# Substitutions in a nanobody against a DUF413 protein

The target is a DUF413 domain-containing protein from Alteromonadales.

Target sequence: MTLIHGFIAATQFYDDVNFPRGFRKSGDFNIAEAELLTQLGKRLLMLEKAICSPENDVEIQFVNMCESQLEGQTKVELLWKKYIKITRHKSFHCLNGSIFTQAAAR

Starting nanobody (VHH), numbered sequentially rather than by an antibody scheme: EVQLVESGGGLVQPGGSLTLSCAASGSFSDIGWMAWYRQAPGKKRELVAGIFRGGRANYMDSVKGRFTISRDNAKNSVYLQMNSLRAEDTAVYYCAAFERLRGYLGRLYWGQGTLVTVSS

All structures and outcomes here are computed predictions, not experimental measurements.

## Mutant 1: W33M

Methionine replaces W33 in CDR1, whose contacts are unknown because the model cannot reliably place the starting nanobody on the target. The mutant underperforms the start in silico. Its position is also uncertain, so no contacts explain the drop, and the start remains the current lead.

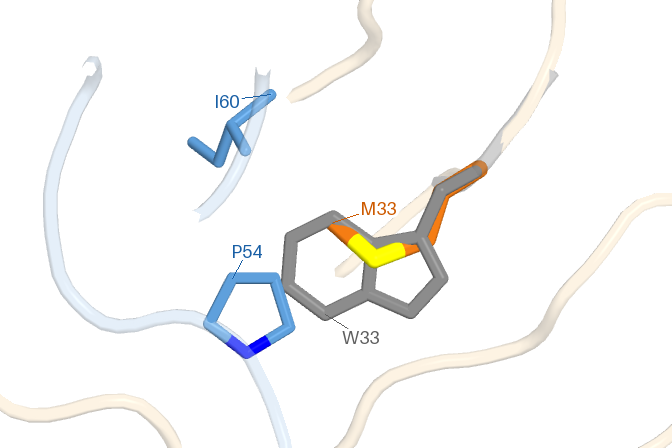
W33M near target P54 and I60, with the old binder laid onto the new pose; the old side chain is gray, the new one orange and target residues blue. Here and below, any dashes link polar atoms that lie close in one sampled model; a bond that most other predictions lack is treated as absent in the text.

## Mutant 2: W33Y

The same tryptophan, with no known partners, becomes tyrosine. This mutant is more likely to bind, by the model. The nanobody now takes a defined position, with Y33 against I60 on a target helix. A smaller aromatic ring may fit this hydrophobic spot while offering a rigid face that methionine lacks. W33Y is carried forward.

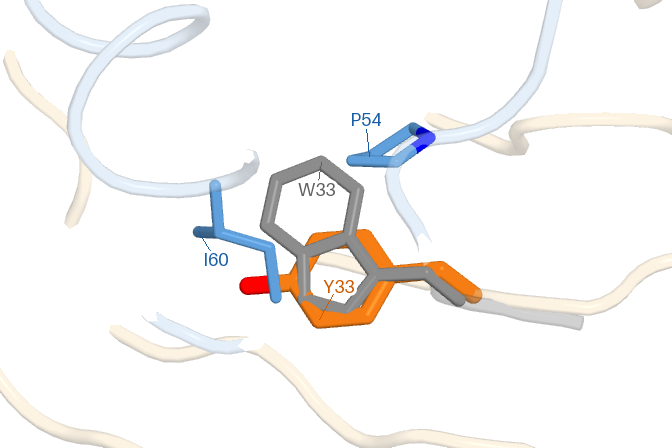
W33Y beside target P54 and I60.

## Mutant 3: F98W

F98 in CDR3, which rests against target S53, P54 and V63, becomes tryptophan. The modelled interaction gets much stronger. W98 keeps the same partners, while binder Y33 gains packing against target P54 and binder L47 loses a backbone hydrogen bond to target N64. The broader ring probably covers this patch of loop and helix more fully. The mutant becomes the current lead.

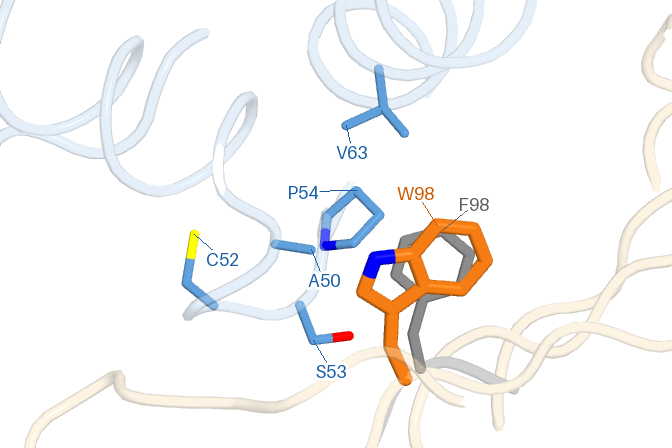
F98W with target A50, C52, S53, P54 and V63.

## Mutant 4: Y33V/G106L

Valine replaces Y33, which lies against target P54 and I60, and leucine replaces G106 in CDR3, whose backbone hydrogen-bonds to that of target I51. Predicted binding is much weaker, and the model no longer settles on a placement. Valine may be too short, or leucine may crowd the backbone pairing, but this mutant cannot separate the two. Neither is kept.

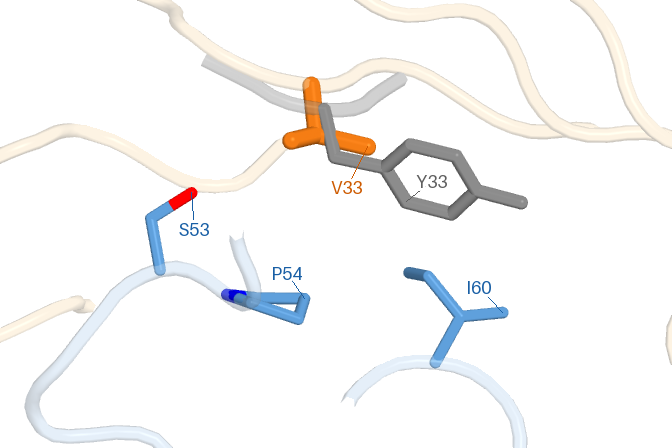
Y33V near target S53, P54 and I60, with the mutant laid onto the earlier pose.

## Mutant 5: Y33G

Y33 alone changes to glycine, removing the ring that meets target P54 and I60. The mutant is far less likely to bind, by the model, and has no reliable docked position. With G106 intact, this suggests that the tyrosine side chain helps anchor the interface. Y33 stays.

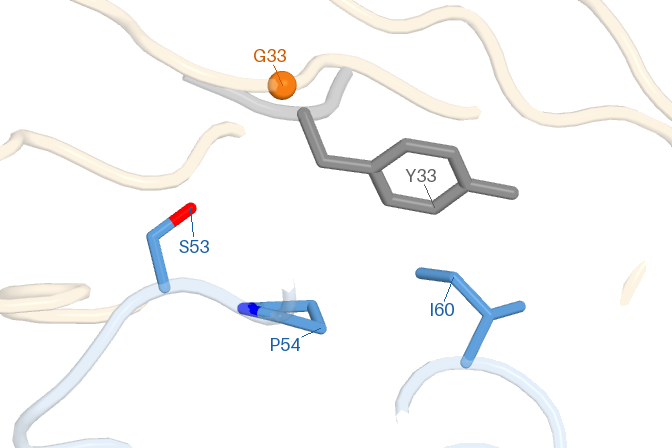
Y33G laid onto the earlier pose, beside target S53, P54 and I60.

## Mutant 6: N58D

N58 in CDR2, which only grazes target I60, becomes aspartate. The substitution is predicted to diminish binding. D58 puts a negative charge near target D57, and the repulsion likely outweighs new packing between binder W110 and target E67. The current lead keeps N58.

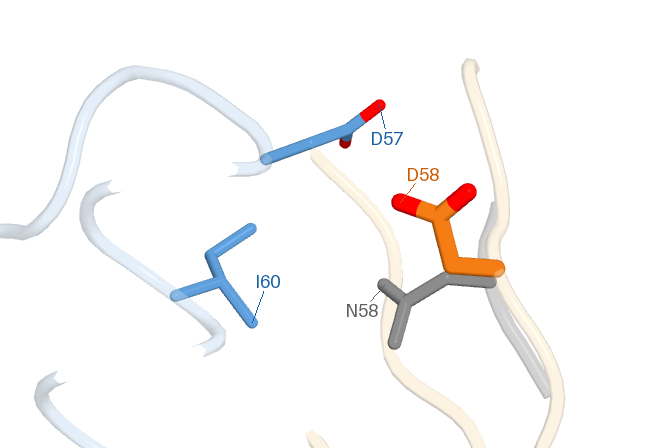
N58D next to target D57 and I60.

## Mutant 7: L105Y

Tyrosine replaces L105, a CDR3 residue in light contact with target M46, I51 and C52. Predicted binding is about the same. Y105 just brushes target I51, and binder Y33 gains a backbone hydrogen bond to target S53. Position 105 seems too peripheral for a larger ring to help, and leucine is retained.

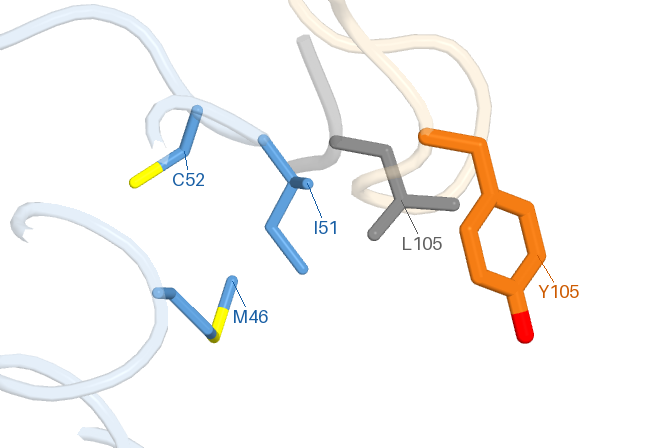
L105Y with target M46, I51 and C52.

## Mutant 8: F52L

F52 in CDR2, packed against target E55, N56 and I60, becomes leucine. The mutant outperforms the current lead in silico. L52 keeps target E55 and I60 but gives up N56. Elsewhere, binder Y33 gains a backbone hydrogen bond to target S53, and binder W98 and L105 settle against target A50 and I51, respectively. The smaller side chain may let the neighboring loops seat more closely. F52L is carried forward.

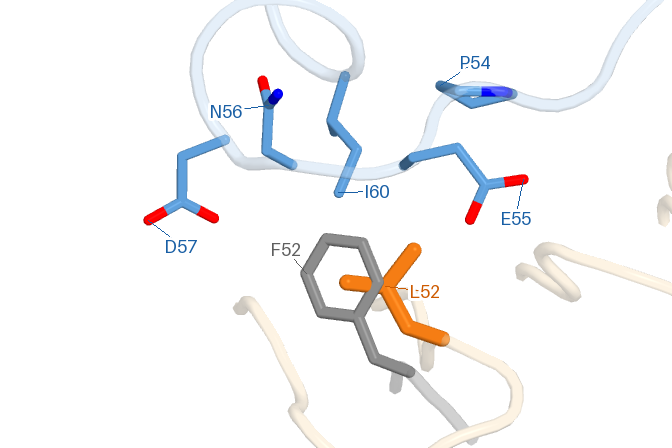
F52L among target P54, E55, N56, D57 and I60.

## Mutant 9: G106M

Methionine replaces G106, the backbone partner of target I51. The modelled interaction gets much weaker, and the complex loses its defined arrangement. Glycine probably allows a close approach or a backbone shape that a bulky side chain prevents, which would also fit the earlier mutant containing G106L. G106 stays.

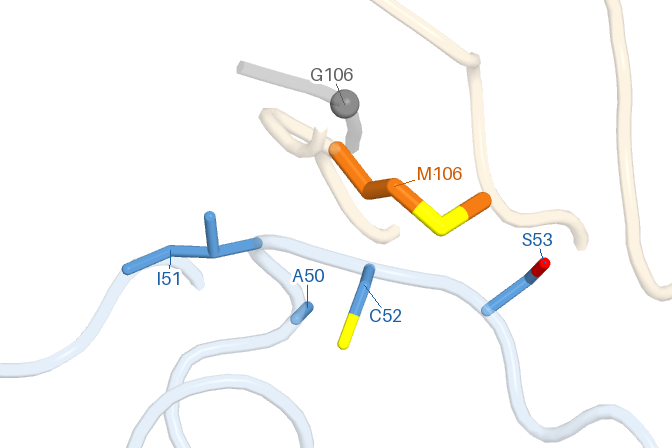
G106M beside target A50, I51, C52 and S53.

## Mutant 10: W98Y

W98, now covering target A50, S53, P54 and V63, becomes tyrosine. Predicted binding is weaker. Y98 reaches the same residues, so the partners alone do not explain the loss. Since phenylalanine also trails tryptophan, the larger surface of the double ring is likely what matters. W98 is retained.

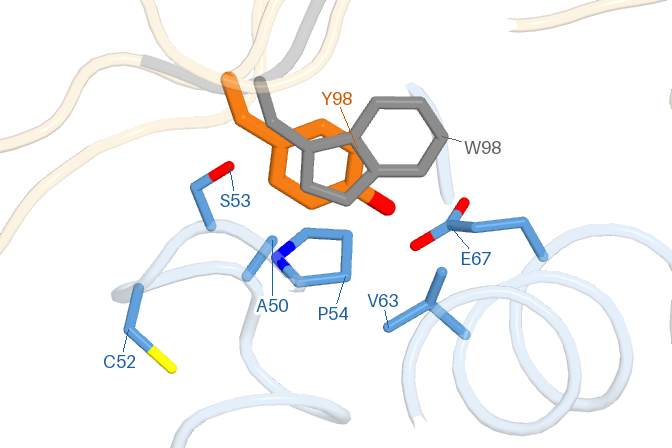
W98Y with target A50, C52, S53, P54, V63 and E67.

## Mutant 11: Y33W/L105G

Y33, which contacts target P54 and I60 and makes a backbone hydrogen bond to S53, reverts to tryptophan, while L105, resting on target I51, becomes glycine. The pair underperforms in silico by a wide margin. W33 keeps the tyrosine's contacts, and G105 hardly reaches target I51. Lost packing, a floppier CDR3 or a poorer fit for tryptophan could each contribute. Both substitutions are dropped.

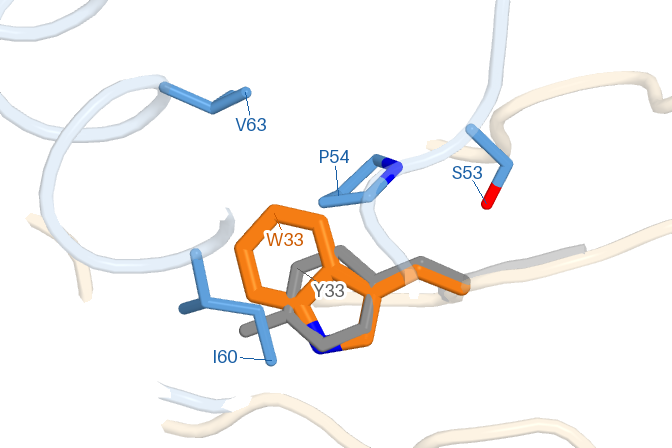
Y33W near target S53, P54, I60 and V63.

## Mutant 12: R56N/W98I

Asparagine replaces R56 in CDR2, which forms a salt bridge with target D57, and isoleucine replaces W98 over target A50, S53, P54 and V63. By the model, this mutant is far less likely to bind. No dependable placement emerges. Losing both a charge pair and a broad aromatic face is a plausible cause, though their shares are unknown. The current lead is unchanged.

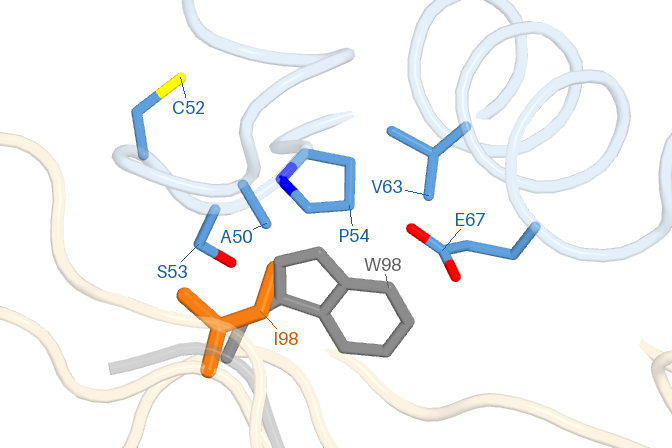
W98I laid onto the earlier pose, with target A50, C52, S53, P54, V63 and E67.

## Mutant 13: L101R/G103D

L101 and G103 in CDR3, neither in consistent contact with the target, become arginine and aspartate. Together they are predicted to boost binding. The new residues make no lasting target contact either, but binder Y104 now lies against target M46, while binder L105 loosens from target I51. Direct contacts do not explain the gain, which may come from a change in the loop's preferred shape. Both substitutions are carried forward.

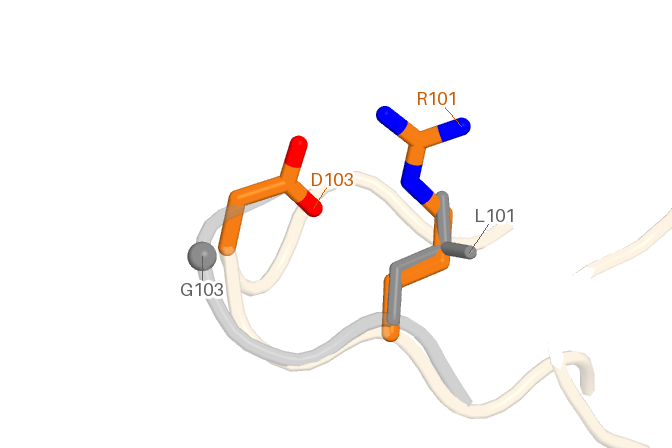
L101R/G103D, with no target residue close enough to be drawn.

## Mutant 14: R107K

R107 in CDR3, which skims target A50, becomes lysine. The modelled interaction is essentially unchanged. K107 preserves both the positive charge and the faint contact, so arginine's particular shape appears unimportant here. The current lead keeps R107.

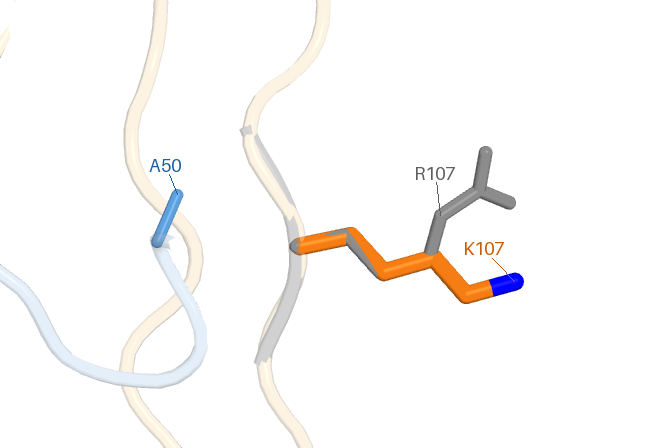
R107K beside target A50.

## Mutant 15: Y104E

Glutamate replaces Y104, the CDR3 ring that leans on target M46. The mutant performs about as well as the current lead in silico. E104 has no stable target partner, while binder L105 regains its packing against target I51. The M46 contact may be dispensable, or the two contacts may compensate for each other. Y104 stays.

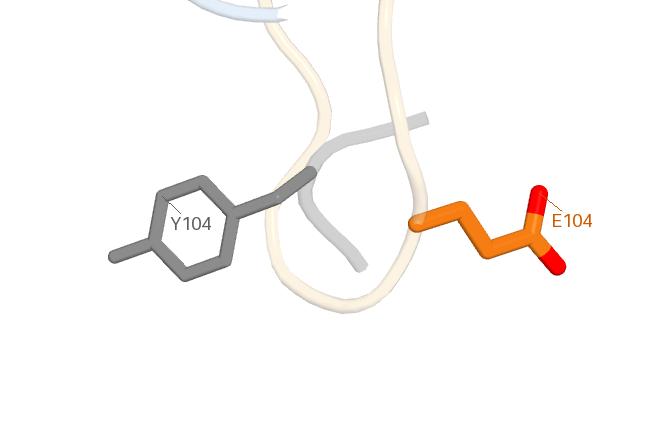
Y104E, with the old binder laid onto the new pose and no target residue near enough to be drawn.

## Mutant 16: L105M

L105, only lightly touching target I51 in the current lead, becomes methionine. Predicted binding holds about level. M105 makes the same glancing contact, and together with L105Y this suggests an edge position that accepts various large side chains. The substitution is not adopted.

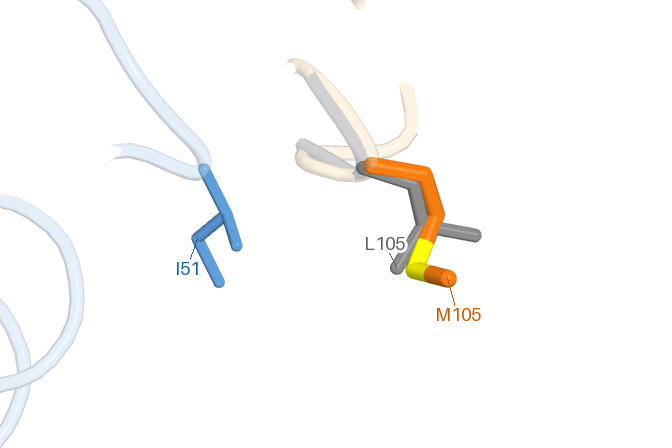
L105M next to target I51.

## Mutant 17: Y33R

Arginine replaces Y33, which sits against target P54 and I60 with a backbone hydrogen bond to S53. The substitution is predicted to diminish binding sharply, and the model cannot place the nanobody with confidence. A flexible, charged side chain is probably a poor match for this nonpolar patch. Y33 is retained.

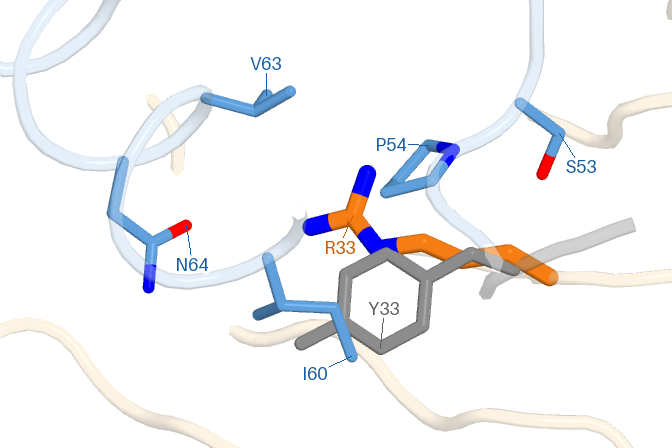
Y33R with target S53, P54, I60, V63 and N64.

## Mutant 18: Y33W/L52F

Two positions return to their starting residues: Y33, which contacts target S53, P54 and I60, and L52, which contacts target E55 and I60. Predicted binding is much weaker. W33 holds only target I60, F52 regains target N56, and binder R100 loses its packing against target S53. Both larger side chains meet target I60, so they may crowd each other and hold the nanobody off the adjacent target loop. Neither reversion is kept.

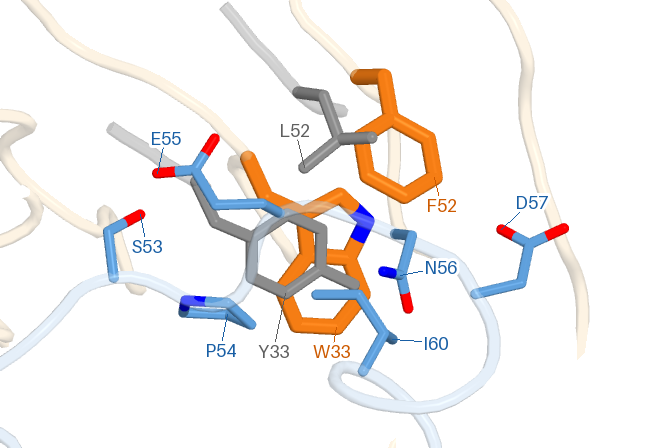
Y33W/L52F among target S53, P54, E55, N56, D57 and I60.

## The final design

The best design carries W33Y/F52L/F98W/L101R/G103D. It far outperforms the start in silico, and its interface is predicted with confidence.

Final sequence: EVQLVESGGGLVQPGGSLTLSCAASGSFSDIGYMAWYRQAPGKKRELVAGILRGGRANYMDSVKGRFTISRDNAKNSVYLQMNSLRAEDTAVYYCAAWERRRDYLGRLYWGQGTLVTVSS

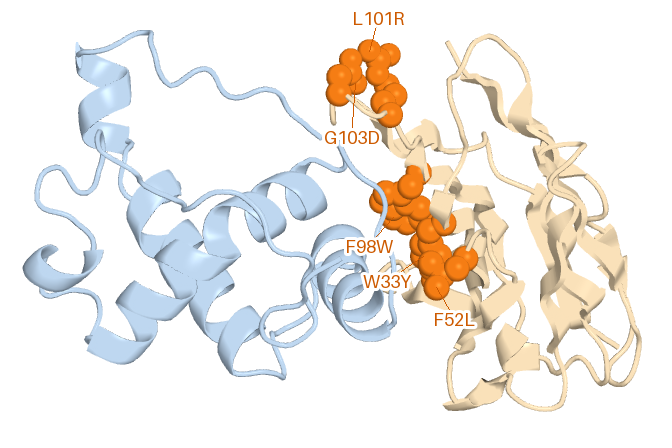
The whole final complex, with the target pale blue, the binder pale orange and side chains that differ from the start as orange spheres.

## What this target wants from a binder

The predictions favor a close fit to the target's A50 to N56 loop and the neighboring helical face at I60 and V63. Binder positions 33 and 98 appear to anchor that fit. Among the residues tried, tyrosine is preferred at 33, against target P54 and I60, and tryptophan at 98, across target S53, P54 and V63. Leucine suits binder position 52 better than phenylalanine, and glycine is favored at 106, where the backbone pairs with target I51.

Polar contacts surround this core in the model. Binder R56, R100 and R45 form salt bridges with target D57, E55 and E67, respectively, while framework Y37 and K44 hydrogen-bond to target N64 and the backbone of Q69. None of these binder residues is changed on its own, so their individual worth is unknown. Binder R101 and D103 are favored as a pair, apparently indirectly, and positions 104, 105 and 107 tolerate the single substitutions tried.

The predictions argue against replacing Y33, shrinking W98, adding bulk at G106, or placing a negative charge at binder position 58, beside target D57.